# Minibinder design against a Caudoviricetes dCMP deaminase

The target was dCMP deaminase from unclassified Caudoviricetes.

Target sequence: MNNLTKWDRFGLTSAALWASMSKDPSTKVGAYIADWRHRPVSGGYNGFPRGVEDFQHRLDDRAEKYPRTIHAELNAILNARGEIPQFSTLYVHGLPCCGPCCGAAIQAGLSRIVMAYPKNERAFVWNAEHGEVVRSMCAESGVILQSVELV

Starting minibinder: LSDYDLSDDDQLSEYAQMAIEVIYNGEDASAFVEDLSDADMVLLITRFNRKAAAQQGDNPDFTDEFIHDATEIMLEAKYGGQRRR

Predicted complex (target, then binder):
Amino acid sequence: MNNLTKWDRFGLTSAALWASMSKDPSTKVGAYIADWRHRPVSGGYNGFPRGVEDFQHRLDDRAEKYPRTIHAELNAILNARGEIPQFSTLYVHGLPCCGPCCGAAIQAGLSRIVMAYPKNERAFVWNAEHGEVVRSMCAESGVILQSVELV
Amino acid sequence: LSDYDLSDDDQLSEYAQMAIEVIYNGEDASAFVEDLSDADMVLLITRFNRKAAAQQGDNPDFTDEFIHDATEIMLEAKYGGQRRR
């Protein structure tokens, strides 16, 4: 378990604020990107793309929701205006980073991922599906990966 | 420090390992970074992180927190005096 700096607490709180904007009825995920001097770069939350209708029947049915949902991490990367600065940190609140979003973060040049999520059934499923892939890609690329338990 | 060529993979690997040992022992890392270009800083920090992560099984002190703190030490040593006000 990591001791958080004030800036990591700020980053995770900022990601939590982004998560509050999500319309997802089950899981609200937020992301926040800061450079190494702690200046804000971007943020995002999970949701349907701009212009795609948030019909309630889509949000209530996983078969409709999942294919339309853009993850918070990917939205935060896409919302950045210009290239993400070297040595930037991605903060994620609500769920751990999936394999494809981890890959996007590496390709975008992020140097560190900090994920805050409760240790629950969803975290167990994440570890079974994505955990090894995410950890290995981060270790091989030199991206620091840290987890924080939400209590 | 001698003039290392960080574009050479073997020299970069040796340089990064020396930086790991200096920082792990609590010594001043400024000499490793002060004259590096921005491109060489990226090479050093990336290789540092990879090598330290690869050694986590052998050294329990090489936590992800250590690796992050070491990165911050190197960045502060290189760029800390360049912060804007």

All structures and outcomes here were computed rather than measured, with each effect on binding inferred from a model of the complex and an assessment of its interface.

## The binding faces of helices 2 and 3

The variant carrying E76R, in binder helix 3, was predicted to bind more weakly than the starting design, which served as the baseline. Binder Glu76 had only grazed target Trp36, yet with arginine there the binder could not be placed on the target with confidence. So slight a contact did not explain the result, although removing a negative charge may have mattered.

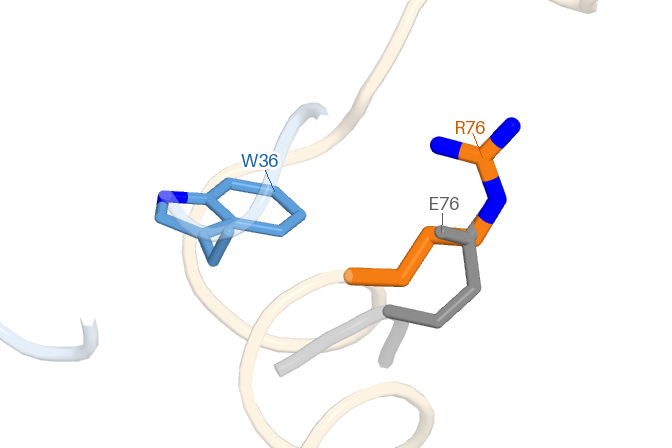
Binder mutation E76R beside target Trp36, with the old side chain in gray, the new one in orange and the target in blue. Only one of the repeated predictions is pictured each time, with dashes for its possible hydrogen bonds; the text goes by what most predictions agree on, which may be fewer bonds.

R50H, in helix 2, gave a predicted loss. Binder Arg50 had hydrogen-bonded to the backbone of target Glu140 and rested against Glu140 and Ser141, both in a target helix. The histidine variant had no reliable bound arrangement. Histidine can donate a hydrogen bond, but its short, rigid ring probably could not reach the backbone as a longer, flexible side chain could.

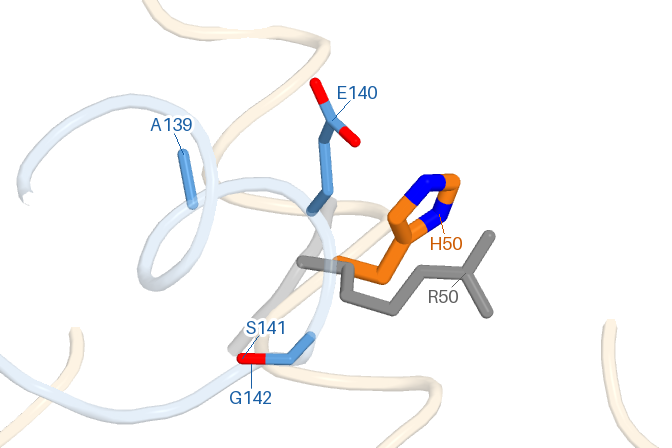
Binder mutation R50H with target Ala139, Glu140, Ser141 and Gly142.

One residue earlier in the helix, the N49H variant was also predicted to bind more weakly. Binder Asn49 had made a hydrogen bond to the backbone of target Gly142 and lain against target Gly142 and Ile144. With histidine, the position of the binder became uncertain. A plausible reading is that the ring was too bulky for a spot where a compact amide had sat close to the target's main chain.

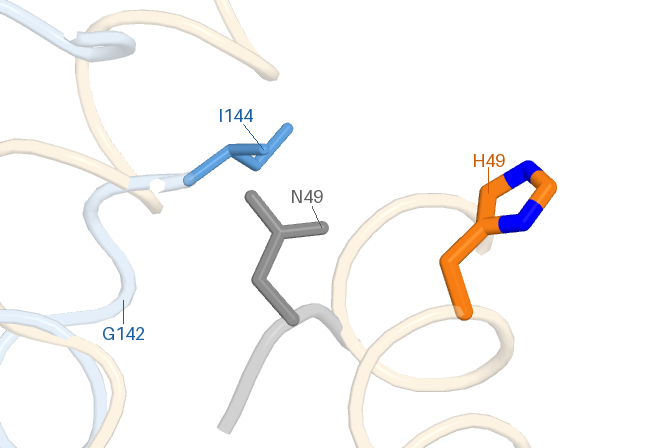
The N49H variant laid onto the baseline pose, with target Gly142 and Ile144.

E76M, back in helix 3, brought a predicted loss. Methionine might have been expected to improve on the glancing contact between binder Glu76 and target Trp36, but no dependable complex emerged. Since both a positive and a nonpolar replacement fared poorly, the glutamate may have contributed through its charge, either by supporting the binder's fold or through longer-range attraction to the target. The contacts could not settle this.

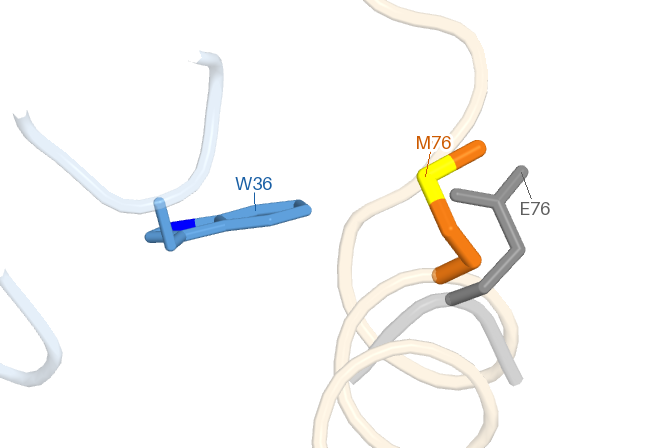
Binder mutation E76M next to target Trp36.

## Helix 3 and its C-terminal end

Q82R, near the end of helix 3, left predicted binding about the same. Binder Gln82 had just brushed target Arg37, and the new arginine kept no consistent contact with the target. Little seemed to depend on that touch, and the mutation was not carried forward.

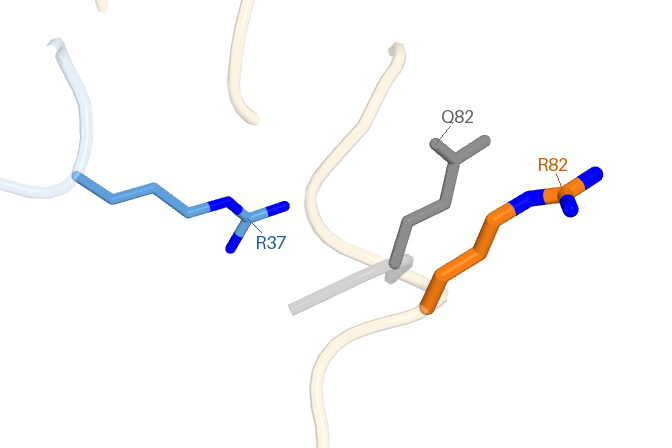
Binder mutation Q82R with target Arg37.

With L75F, further back along helix 3, the binder was predicted to bind more weakly. Binder Leu75 had nestled against two aromatic target residues, Trp36 and Phe87, whereas the phenylalanine variant could not be confidently positioned. An aromatic patch can look like an invitation to add another ring. Here the larger, flatter side chain probably fitted less well than branched leucine, suggesting that hydrophobicity alone was not enough.

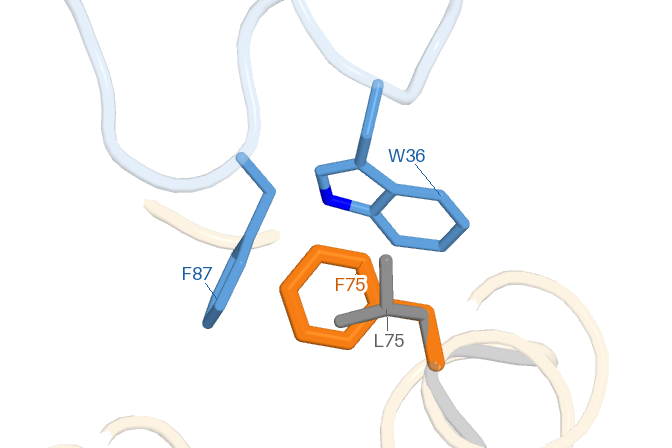
The L75F variant superimposed on the baseline pose, with target Trp36 and Phe87.

A predicted loss followed H68K, also in helix 3. Binder His68 had both leaned on target Arg112 and hydrogen-bonded to it, and with lysine the model gave no trustworthy placement. A neutral histidine can accept a hydrogen bond from arginine. Lysine is normally protonated and cannot, so the mutation likely exchanged a favorable pairing for repulsion between positive charges.

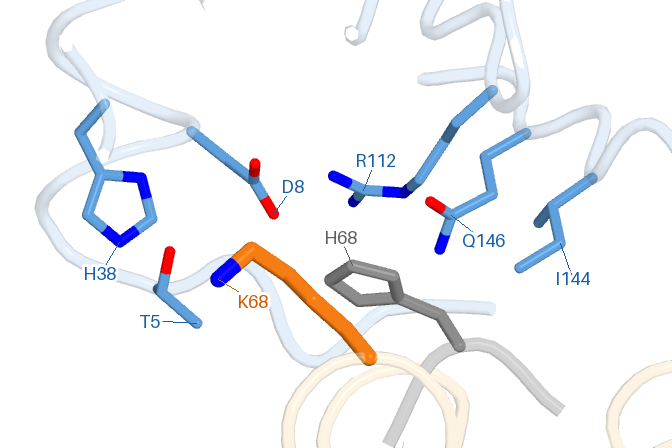
Binder mutation H68K among target residues including Arg112, Ile144 and Gln146.

The L75K variant was predicted to bind more weakly. The contacts of binder Leu75 with target Trp36 and Phe87 gave way to an uncertain binding mode. Lysine lacks leucine's branched shape, and its charge is costly to bury. Taken with the phenylalanine result, this suggested that the site needed a nonpolar side chain of about leucine's size and shape.

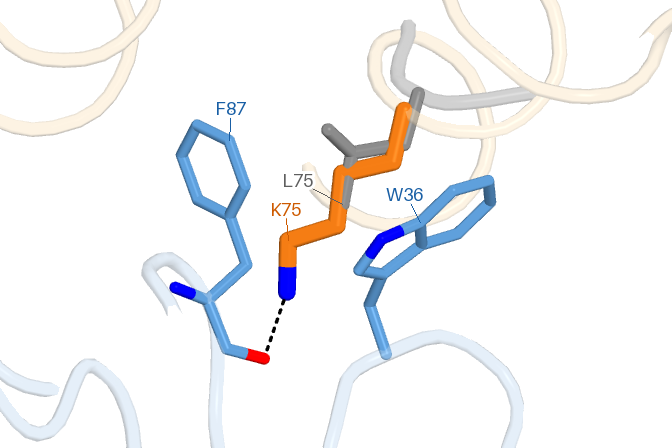
Binder mutation L75K beside target Trp36 and Phe87.

R83A, at the C-terminal end of helix 3, made no appreciable difference to predicted binding. Binder Arg83 had made only marginal contact with target Arg37, and alanine did the same. The long, charged side chain therefore appeared dispensable at the interface. The starting design remained the baseline.

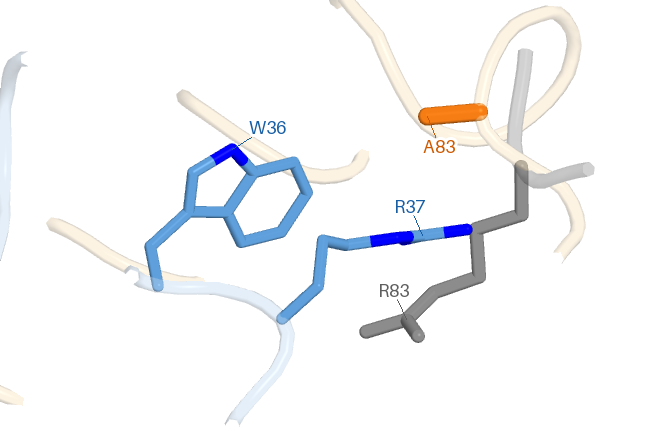
Binder mutation R83A with target Trp36 and Arg37.

## The polar stretch of helix 2

T46I produced a predicted loss. Binder Thr46 had lightly touched target Ser141 and Gly142, and the isoleucine variant had no well-defined place on the target. Both side chains are beta-branched, but isoleucine is larger and has no hydroxyl. It may have crowded this polar part of the target, though the faint original contacts offered no firm explanation.

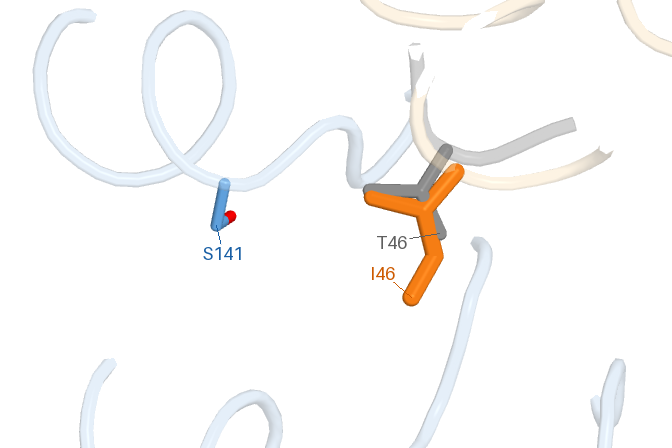
Binder mutation T46I next to target Ser141.

A turn further along, the R50Q variant was predicted to bind more tightly. Binder Gln50 kept the hydrogen bond to the backbone of target Glu140 and the contact with target Ser141, while giving up arginine's packing against Glu140. Nearby, binder Ala53 came to rest on target Ala139.

Glutamine is a flexible hydrogen-bond donor, unlike histidine, and is shorter than arginine. It may therefore have preserved the bond while letting helix 2 settle closer to the target. R50Q was carried forward into the baseline.

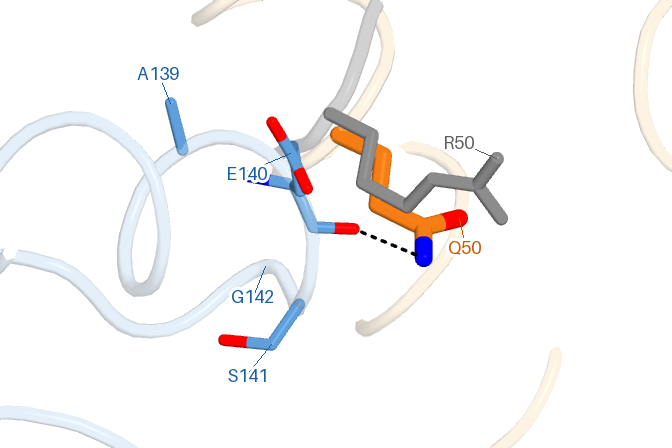
Binder mutation R50Q with target Ala139, Glu140, Ser141 and Gly142.

## Nonpolar contacts along helix 3

Y79I, made on the R50Q baseline, caused a large predicted loss. Binder Tyr79 had lain against target Trp36, and with isoleucine no convincing complex was obtained. Tyrosine offers tryptophan a broad, flat surface at some distance from the helix. The shorter, branched isoleucine probably could supply neither that surface nor that reach, despite being hydrophobic.

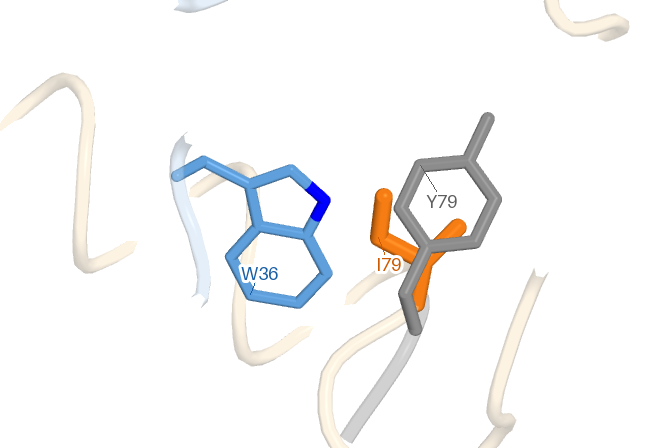
Binder mutation Y79I beside target Trp36.

I67Q, earlier in the same helix, gave a large predicted gain. Binder Gln67 sat against target Ile144, as Ile67 had, and the differences appeared elsewhere. A backbone hydrogen bond between binder Tyr79 and target Arg37, seen in the starting design but absent from the baseline, returned. Binder Arg84 came close to the like charge of target Arg39, and binder Asn49 lost its hydrogen bond to the backbone of target Gly142.

These mixed changes did not account for the size of the effect. One possibility is that glutamine's methylene groups maintained the packing while its amide better suited a partly exposed position, allowing a small shift of helix 3. The baseline now carried R50Q and I67Q.

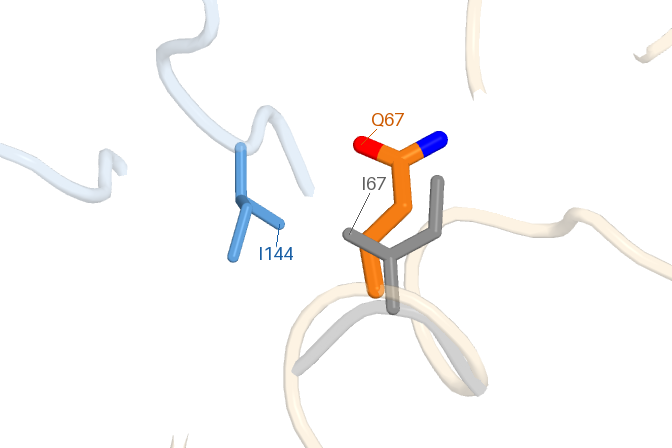
Binder mutation I67Q against target Ile144.

## The rim of the interface

The variant with A53R, in helix 2, was predicted to bind more weakly. Binder Arg53 still contacted target Ala139, as alanine had. However, binder Asp64 exchanged its contact with target Leu145 for one with target Ile144, and binder Arg84 lost both its packing and its like-charge proximity to target Arg37. Changes so far apart suggested that the binder had shifted to accommodate the bulkier side chain. Alanine was retained.

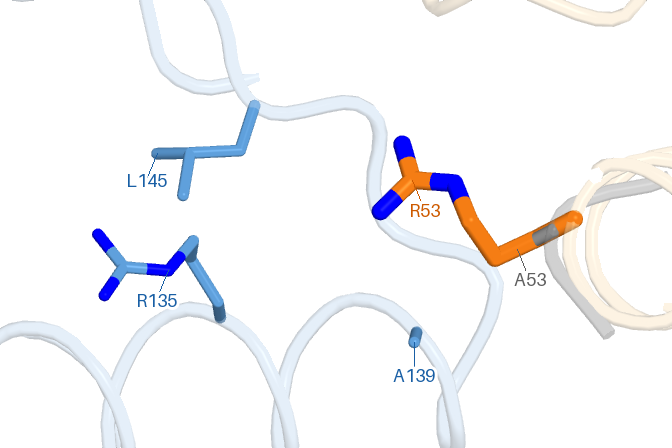
Binder mutation A53R with target Arg135, Ala139 and Leu145.

Predicted binding was essentially unchanged by R84M, at the tip of helix 3. Binder Arg84 had rested on target Arg37, with its positive charge near both target Arg37 and Arg39. Methionine removed that apparent repulsion and lay against target Trp7 and Arg39. The chemistry looked more favorable, but a residue so near the chain end may have been too mobile and exposed to matter. The baseline kept arginine.

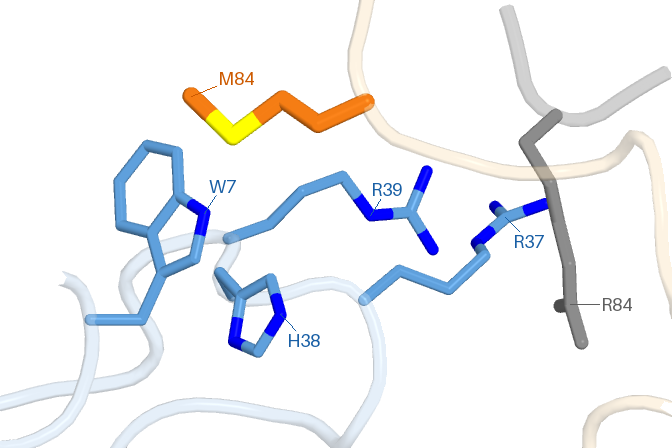
Binder mutation R84M, with the baseline binder laid onto the new pose, near target Trp7, Arg37, His38 and Arg39.

With D64P, near the beginning of helix 3, the binder was predicted to bind more tightly. Binder Pro64 contacted Leu145 and Gln146 on a target strand, just as Asp64 had, while binder Arg84 stopped packing against target Arg37. No new contact explained the gain. Proline is often well tolerated in the first turn of a helix, and it may have stiffened the backbone while presenting an uncharged surface to the target leucine. D64P was carried forward.

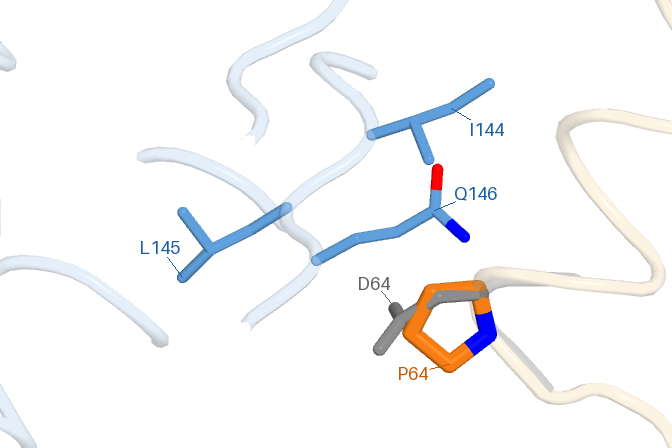
Binder mutation D64P with target Ile144, Leu145 and Gln146.

## The whole interface

The best design combined R50Q, I67Q and D64P. It was predicted to bind far more tightly than the starting design, and its interface was modelled with confidence.

Final minibinder: LSDYDLSDDDQLSEYAQMAIEVIYNGEDASAFVEDLSDADMVLLITRFNQKAAAQQGDNPDFTPEFQHDATEIMLEAKYGGQRRR

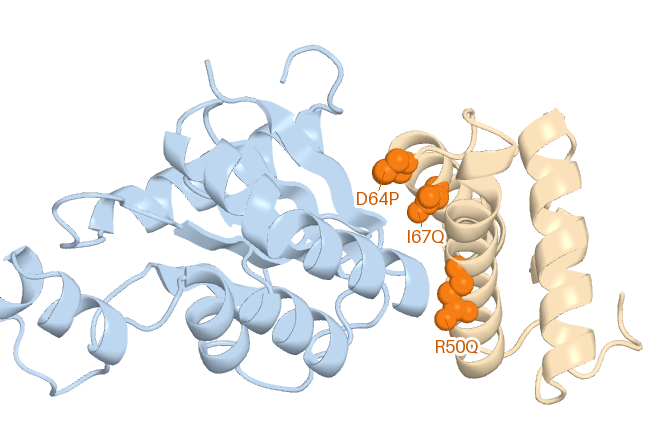
The final complex, with the target in pale blue, the binder in pale orange and the side chains changed by R50Q, D64P and I67Q as orange spheres.

The predictions favored a binder that covered the target's aromatic residues with well-fitted, largely nonpolar side chains. Binder Leu75 bridged target Trp36 and Phe87, while the aromatic binder Tyr79 lay on target Trp36 and made a backbone hydrogen bond to target Arg37. Binder Val42 met target Gln86 and Phe87, and binder Ile45 also met Phe87, although neither binder position was varied.

Along target Ala139 to Gln146, the models preferred uncharged side chains of small to moderate size. On the binder, these were a flexible donor, Gln50, for the backbone of target Glu140, a compact Asn49 beside target Gly142, a small Ala53 against target Ala139, Gln67 on target Ile144, and Pro64 against target Leu145 and Gln146. Binder His68 supplied a hydrogen-bond partner for target Arg112. Binder Thr46 and Glu76 were worth keeping despite their faint contacts, whereas the mutations at binder positions 82 to 84 made little predicted difference.

The predictions argued against histidine at binder positions 49 and 50, positive side chains at 53, 68, 75 and 76, and the loss of the aromatic ring at 79. They also disfavored isoleucine at 46, phenylalanine at 75 and methionine at 76, so a close match in size and polarity appeared to serve this target better than simply adding hydrophobic surface.